A binder for this site faces a mixed chemical problem: charged side chains sit beside aromatic and aliphatic ones on a mostly helical surface, so it has to cover the greasy parts while leaving the polar groups satisfied. The target is an Emticicia protein containing an antitoxin Xre/MbcA/ParS-like toxin-binding domain, and the binder is a nanobody. All structures and binding effects here are inferred by computation, not observed.

Target sequence: MQAYEGISAKKMQELMVATHQEKNFFADILHISPKTLDRYIKEDKKFNPTESEKMLKLEQVYEWGKEVFGDVDTFNRWIIKPAYGLGDRIPKILMQTHGGLTLVEDELIRIAYGALA

Starting nanobody, numbered sequentially along the chain: QVQLVESGGGLVQAGASLRLSCAASGSSLTSGINVMGWYRQAPGKQRELVAAIFSLIGDTNYADSVKGRFTISRDRAKNMVYLQMNSLKPEDTAVYYCNFKSAAMVDGYESWGQGTQVTVSS

Co-folded model of the target and the binder:
Amino acid sequence: MQAYEGISAKKMQELMVATHQEKNFFADILHISPKTLDRYIKEDKKFNPTESEKMLKLEQVYEWGKEVFGDVDTFNRWIIKPAYGLGDRIPKILMQTHGGLTLVEDELIRIAYGALA
Amino acid sequence: QVQLVESGGGLVQAGASLRLSCAASGSSLTSGINVMGWYRQAPGKQRELVAAIFSLIGDTNYADSVKGRFTISRDRAKNMVYLQMNSLKPEDTAVYYCNFKSAAMVDGYESWGQGTQVTVSS
Repeated sequence: MQAYEGISAKKMQELMVATHQEKNFFADILHISPKTLDRYIKEDKKFNPTESEKMLKLEQVYEWGKEVFGDVDTFNRWIIKPAYGLGDRIPKILMQTHGGLTLVEDELIRIAYGALA
Repeated sequence: QVQLVESGGGLVQAGASLRLSCAASGSSLTSGINVMGWYRQAPGKQRELVAAIFSLIGDTNYADSVKGRFTISRDRAKNMVYLQMNSLKPEDTAVYYCNFKSAAMVDGYESWGQGTQVTVSS
């Protein structure tokens, strides 16, 4: 996995554009303040391996979200509501942990493969 | 609207190979997010999934009965989807249909080809 090389500030900004999510979303997932995130981007700092792994997993989750919902905005509307297949938990809140990102990804995969029946 | 045309079916002996092709044409839907696949229907049986490929992720899915023998692939530039069928068995005899599904959840669009016959004799 390429996360141990550290993702760049440029990659983080690309993720912000691709997900249509604001810096607070990323700050929450990384468990840092928005000011700290702004500083990392301004200083062109590489994110540590744990942060980088979360961001690469988030990218994967969004790829599956687009596969299932057709576009990022529809997926973004889904993540803010209780999800039936996740026991009525809110995906956006789950996504703040590595285990929660995996749970959301697994649910998206189940939805995608279920459409094949 | 997406139109699908299958080709490559025929009569072969058990153990032989065939390659099915599916040409997709029509509007820009083939350039969007979609799932393409192959389903088959034998006489008197329900249509079943054979193989599928997701456009964005690229993941493939296979029926257990064909794993290791069949391979789905896609040429995005030509809007083609292929099914390479190796080690064919009489049980693989069916009409094979190409399928297109736009993004799956709400207001999805689905299209089917007319089918191509594959017959595998013992």

In this first lead, CDR2 lies against the target's Glu63, Trp64, Lys66 and Glu67, and reaches across to Ala112, Tyr113 and Leu116. CDR1 rests near target Gly70, CDR3 forms backbone hydrogen bonds with target Val68, and framework residues Tyr39 and Leu49 also meet Leu116.

Phe54Met + Asp59Ile, in CDR2, is predicted to diminish binding sharply. Phe54 lies against target Glu67, Ala112, Tyr113 and Leu116, while Asp59 touches target Trp64 and hydrogen-bonds to Tyr113. The mutant has no reliable placement, and losing either the ring or the polar group could be responsible.

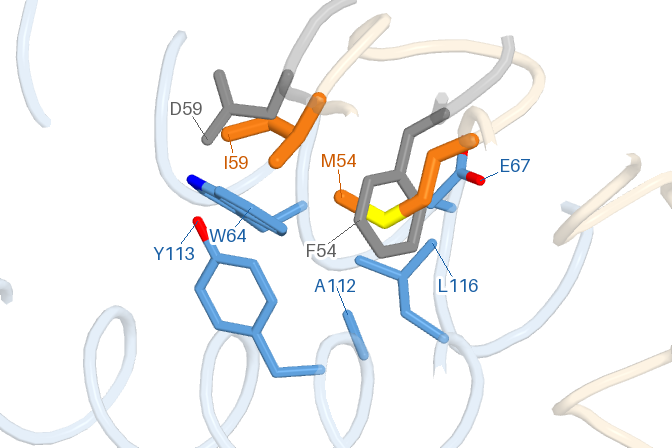
Phe54Met + Asp59Ile, with old side chains in gray, new ones in orange, and target residues including Trp64 and Tyr113 in blue. Dashes in these pictures mark polar contacts in a single prediction; the discussion ignores those that don't recur across predictions.

With Phe54Trp + Leu56Tyr, computed binding goes far down. CDR2's Leu56 normally rests against target Glu63 and Lys66. Both replacements add bulk, so crowding may explain why no convincing complex forms.

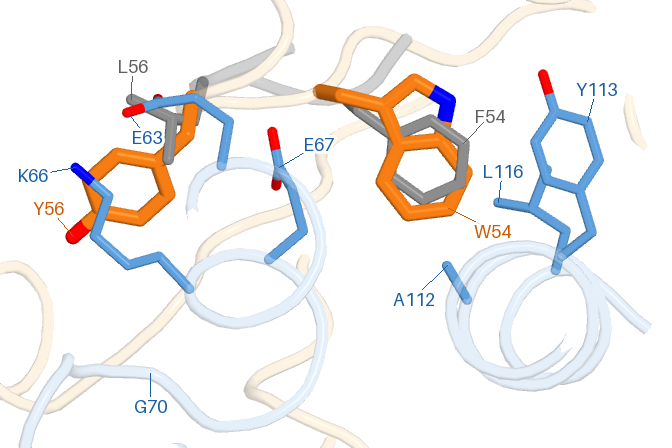
Phe54Trp + Leu56Tyr beside target Glu63, Lys66 and Tyr113.

Ser55Leu + Asp59Gly is expected to hurt badly. Ser55 hydrogen-bonds to target Glu67 through its backbone. Leucine could do the same in principle, but its bulk, together with a flexible glycine, may disturb the loop that presents this bond.

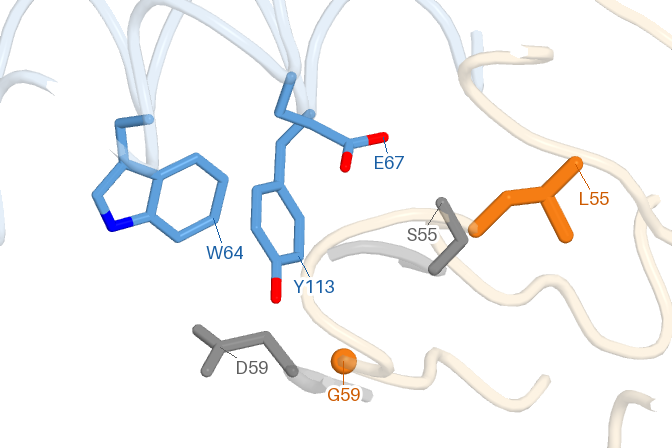
Ser55Leu + Asp59Gly near target Trp64, Glu67 and Tyr113.

Asn34Gln + Ala103Gln is a much poorer predicted binder. Asn34 in CDR1 only grazes target Glu67, and Ala103 in CDR3 skims the target from Glu67 to Gly70. Such light contacts do not explain the loss.

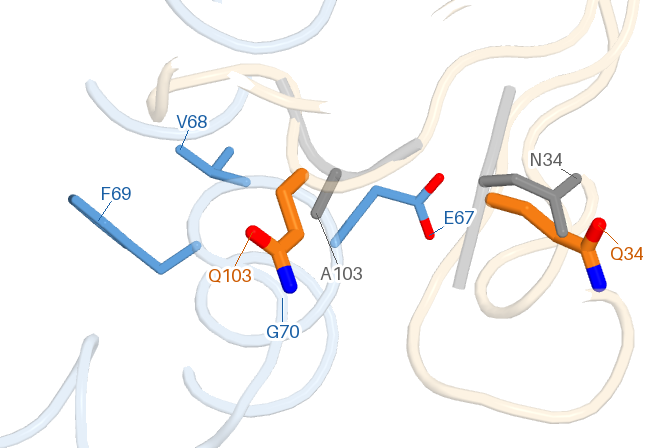
Asn34Gln + Ala103Gln along target Glu67 to Gly70.

Phe54Asp + Ile57Leu + Asp59Pro is predicted to destabilize the complex severely. Aspartate puts a negative charge where the ring met target Glu67, which plausibly repels it. Proline also constrains CDR2, and leucine reshapes a side chain that sat against target Glu63 and Trp64.

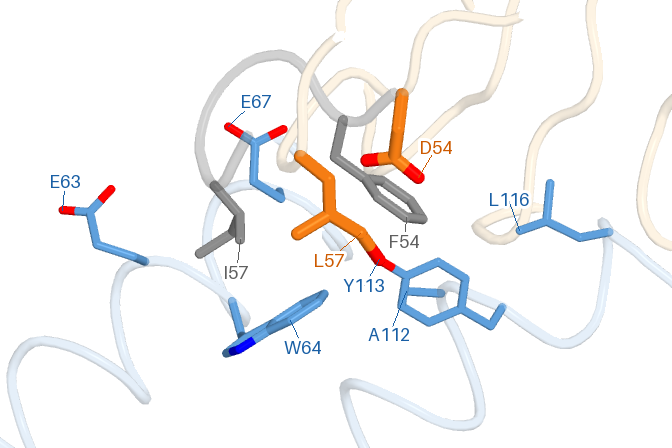
Phe54Asp + Ile57Leu with target Glu63, Trp64 and Glu67.

Computed binding drops steeply for Phe54Tyr + Ile57Ala. Tyrosine keeps the ring but adds a hydroxyl that may be awkward to bury, and alanine removes most of the side chain that covered target Glu63, Trp64 and Glu67.

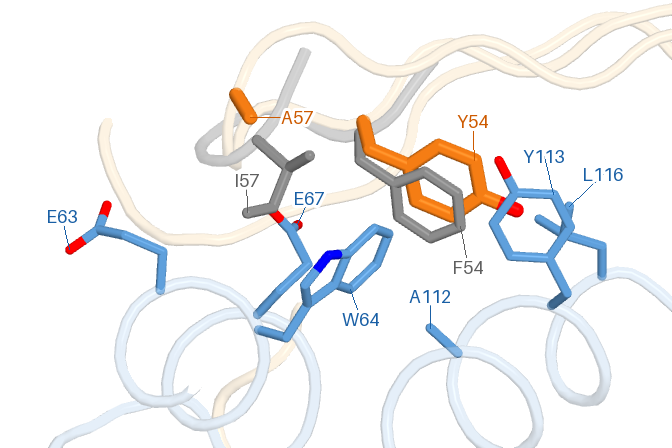
Phe54Tyr + Ile57Ala laid onto the lead's pose, near target Trp64, Glu67 and Tyr113.

Phe54Ile + Asp59Met + Thr60Asn is expected to hurt greatly. Thr60 only brushes target Tyr113, so the likelier costs are the flat ring and the hydrogen-bonding carboxylate that met that same tyrosine.

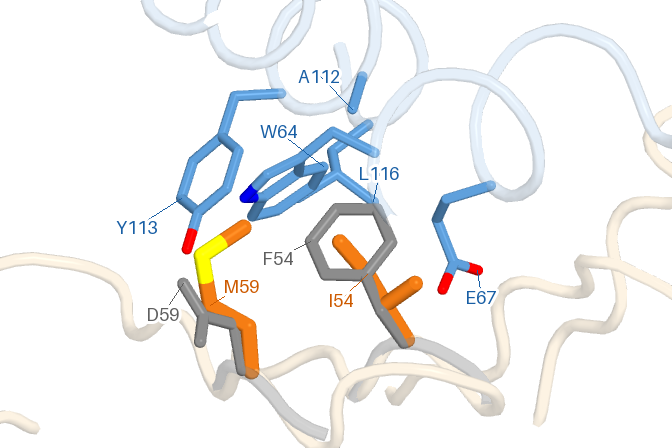
Phe54Ile + Asp59Met laid onto the lead's pose, beside target Trp64 and Tyr113.

Val35Ala + Asp59Pro makes a far poorer predicted binder. CDR1's Val35 has just glancing contact with target Glu67 and Leu116. Proline cannot make Asp59's hydrogen bond and may distort CDR2, though there is no dependable bound structure to check.

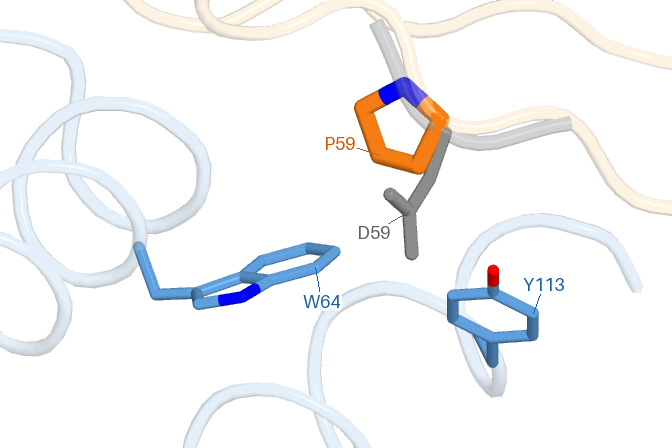
Asp59Pro laid onto the lead's pose, next to target Trp64 and Tyr113.

Ala103Ile + Met105Gly, in CDR3, is predicted to boost binding. Where alanine hardly reached the surface, isoleucine nestles against target Glu67, Val68, Ile111, Ala112 and Ala115. Gly105 gives up methionine's packing and its backbone bond to target Val68, and Leu56 loses target Glu63, but Ala104 gains target Phe69. Covering the nonpolar patch from position 103 seems to outweigh the losses, although neither replacement is tested alone. This mutant becomes the current lead.

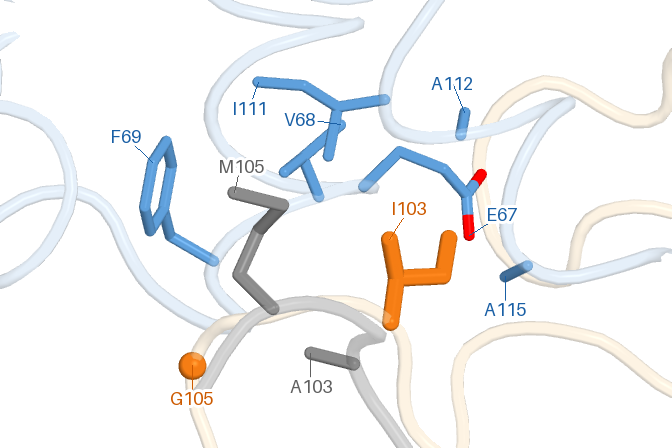
Ala103Ile + Met105Gly, with the old binder laid onto the new pose, at target Val68, Ile111 and Ala115.

Against this lead, Val35Phe + Leu56Arg sends computed binding far down. Phenylalanine may be too large for valine's place near target Leu116. Arginine could pair with target Glu67, but it also brings positive charge toward target Lys66, which leucine touched.

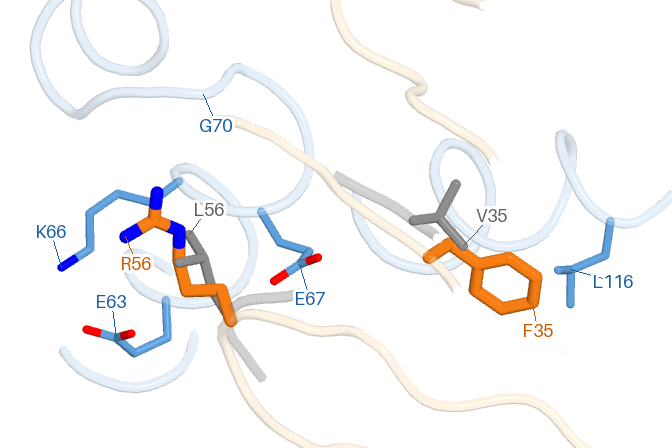
Val35Phe + Leu56Arg with target Lys66, Glu67 and Leu116.

Ala52Val + Ile57Ala is predicted to destabilize the complex strongly. CDR2's Ala52 already touches target Leu116, so valine may crowd it, while the shortened residue 57 probably leaves target Glu63 and Trp64 less covered.

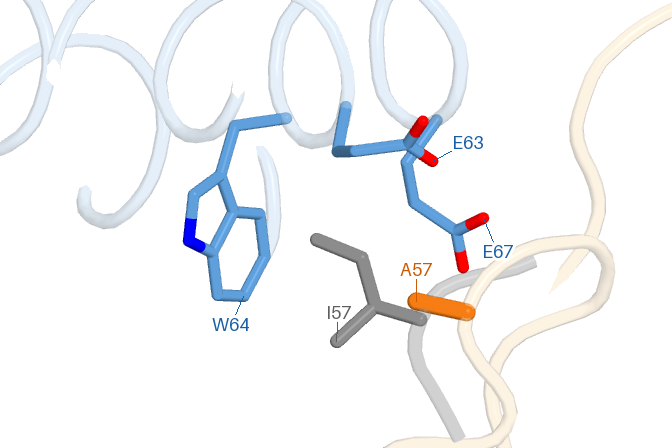
Ile57Ala facing target Glu63, Trp64 and Glu67.

Phe54Tyr + Ser55Tyr is a much poorer predicted binder. In the current lead, Ser55 bonds to target Glu67 through both backbone and side chain. Tyrosine carries its hydroxyl much farther out, and two neighboring tyrosines may not fit.

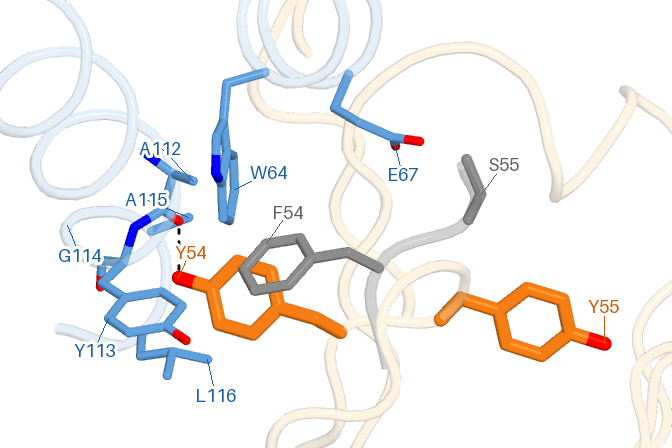
Phe54Tyr + Ser55Tyr near target Glu67, Tyr113 and Leu116.

Asn34Thr + Phe54Ile + Ser55Thr is predicted to diminish binding greatly. In the lead, Asn34 hydrogen-bonds to the backbone of target Glu67, so all three replacements alter that glutamate's partners. Losing the broad ring at 54 is one plausible cause.

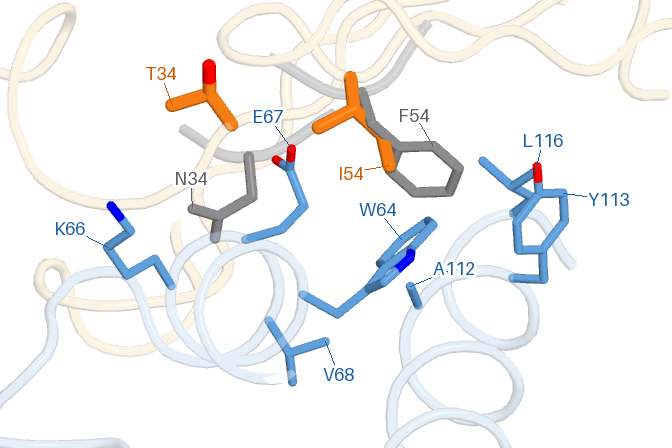
Asn34Thr + Phe54Ile laid onto the lead's pose, around target Glu67 and Tyr113.

For Asn34Tyr + Val35Thr + Ile103Ala, computed binding falls a long way. With glycine at 105, reverting to Ala103 leaves CDR3 without either side chain that has covered target Ile111. The CDR1 replacements may add to the cost.

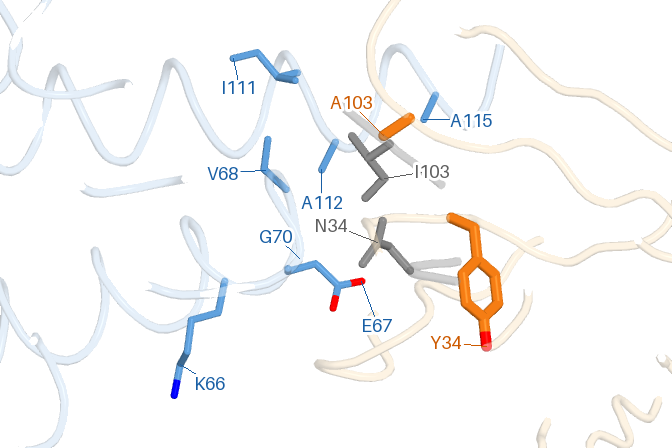
Asn34Tyr + Ile103Ala beside target Glu67, Val68 and Ile111.

Asn34Thr + Leu56Ile + Ile57Val is a better predicted binder. Thr34 still touches target Glu67 but drops asparagine's hydrogen bond. Ile56 adds contact with target Glu63, Val57 adds packing against Glu67, and both keep their backbone bonds to it. Modest reshaping may let CDR2 sit more snugly, and all three replacements pass into the current lead.

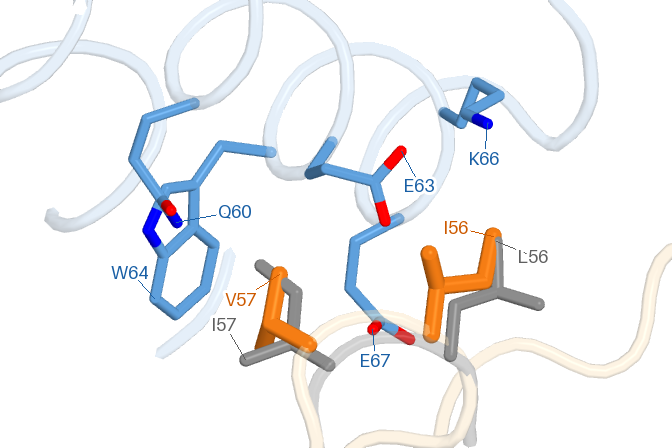
Leu56Ile + Ile57Val against target Glu63, Trp64, Lys66 and Glu67.

Phe54Arg + Ile103Ser is expected to hurt severely. Both original side chains meet target Ala112 and its nonpolar neighbors. A charged group and a small hydroxyl are probably poor substitutes there, and the mutant cannot be placed with confidence.

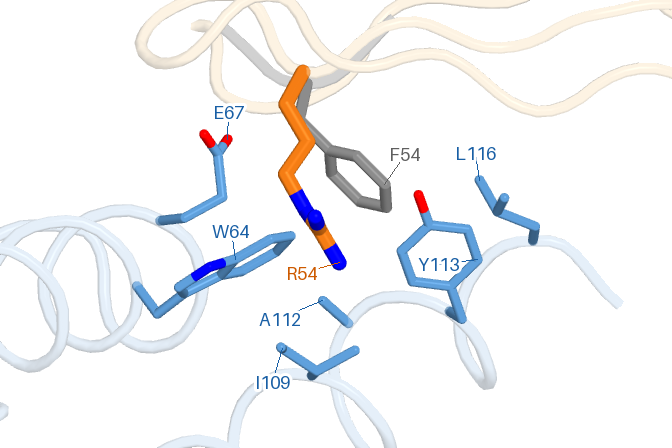
Phe54Arg laid onto the lead's pose, among target Trp64, Ala112, Tyr113 and Leu116.

Thr34Met + Asp59Gly + Lys101Ser is predicted to destabilize the complex greatly. Met34 gains contact with target Gly70, but Gly59 lets go of target Trp64, and CDR3's Ser101 lacks lysine's hydrogen bond to the backbone of target Ala115. Framework Tyr39 and Leu49 also lose their hold on target Leu116, suggesting that this whole side of the interface loosens.

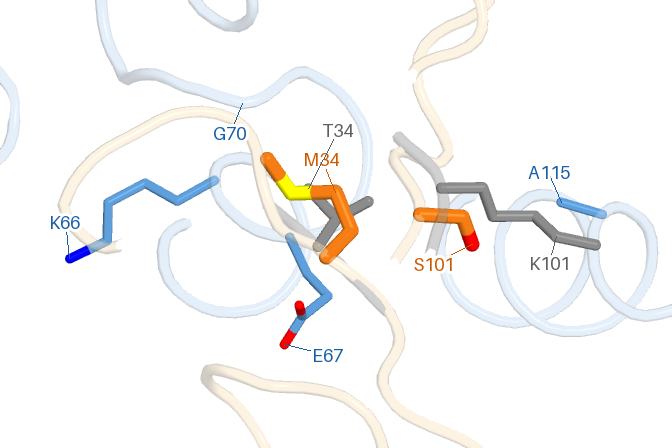
Thr34Met + Lys101Ser with target Glu67, Gly70 and Ala115.

With Thr30Ser + Ile56Gln, computed binding goes up. Glutamine keeps isoleucine's contacts and adds a hydrogen bond to target Glu63, a natural partner for a neutral amide. In CDR1, Ile33 regains target Lys66, Glu67 and Gly70, while Thr34 loses its packing against Glu67. Residue 30 makes no lasting contact in either form, so Gln56 is the likelier contributor, though it is not isolated. Both replacements join the current lead.

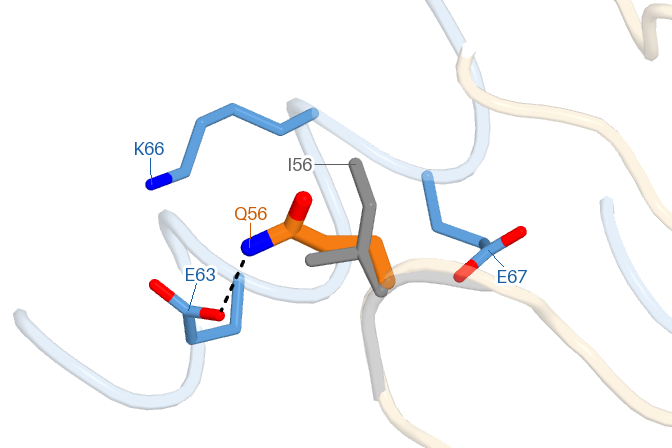
Ile56Gln beside target Glu63, Lys66 and Glu67.

Val57Gly + Ala104Phe + Gly105Leu is predicted to diminish binding sharply. Glycine removes the side chain resting on target Glu63 and Trp64, and the added CDR3 bulk may disrupt Ala104's backbone bond to target Val68.

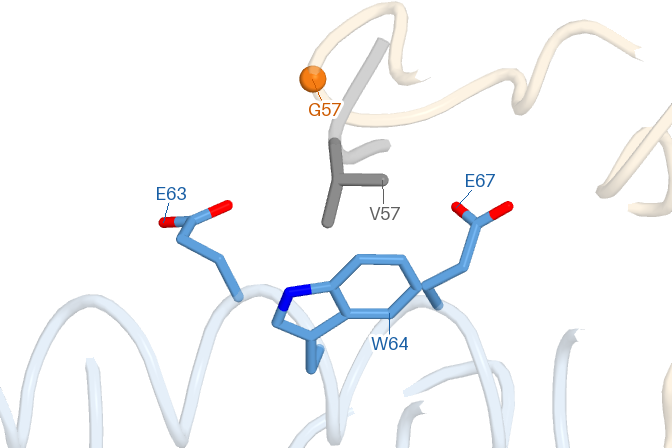
Val57Gly opposite target Glu63, Trp64 and Glu67.

The best design overall carries Thr30Ser + Asn34Thr + Leu56Gln + Ile57Val + Ala103Ile + Met105Gly. It is a far better predicted binder than the start, with a confidently modelled interface.

Final sequence: QVQLVESGGGLVQAGASLRLSCAASGSSLSSGITVMGWYRQAPGKQRELVAAIFSQVGDTNYADSVKGRFTISRDRAKNMVYLQMNSLKPEDTAVYYCNFKSIAGVDGYESWGQGTQVTVSS

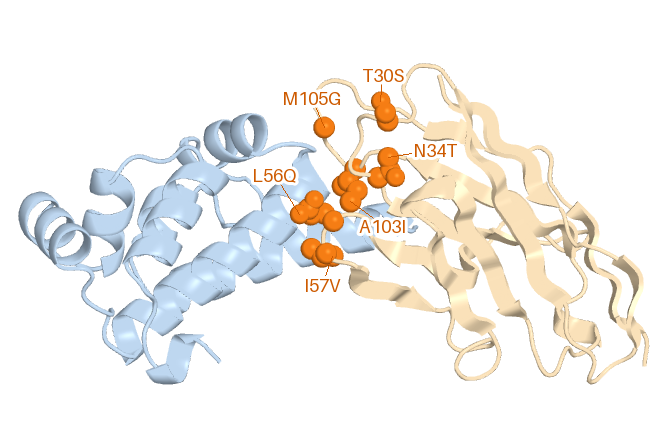
The final complex, with the target in pale blue, the binder in pale orange, and side chains that differ from the start as orange spheres.

The predictions favor a binder with a hydrophobic center and well-placed hydrogen bonds around it. Phe54 spreads its ring from target Trp64 to Leu116, and Ile103 covers target Val68, Ile111, Ala112 and Ala115. The backbone of binder residues 55 to 57 bonds to target Glu67, and the preferred side chains there are a small serine, a glutamine that reaches target Glu63, and a compact, branched valine. Asp59 rests on target Trp64, while Tyr39, Lys101 and Ala104 bond to the target's backbone.

The predictions disfavor replacing Phe54 or Asp59, enlarging Ser55, trimming position 57 to alanine or glycine, and making 103 polar. Each of these warnings comes from mutants with several replacements, so the recurring pattern is firmer than any single assignment: keep the nonpolar patch covered and preserve the loop shape that holds target Glu67.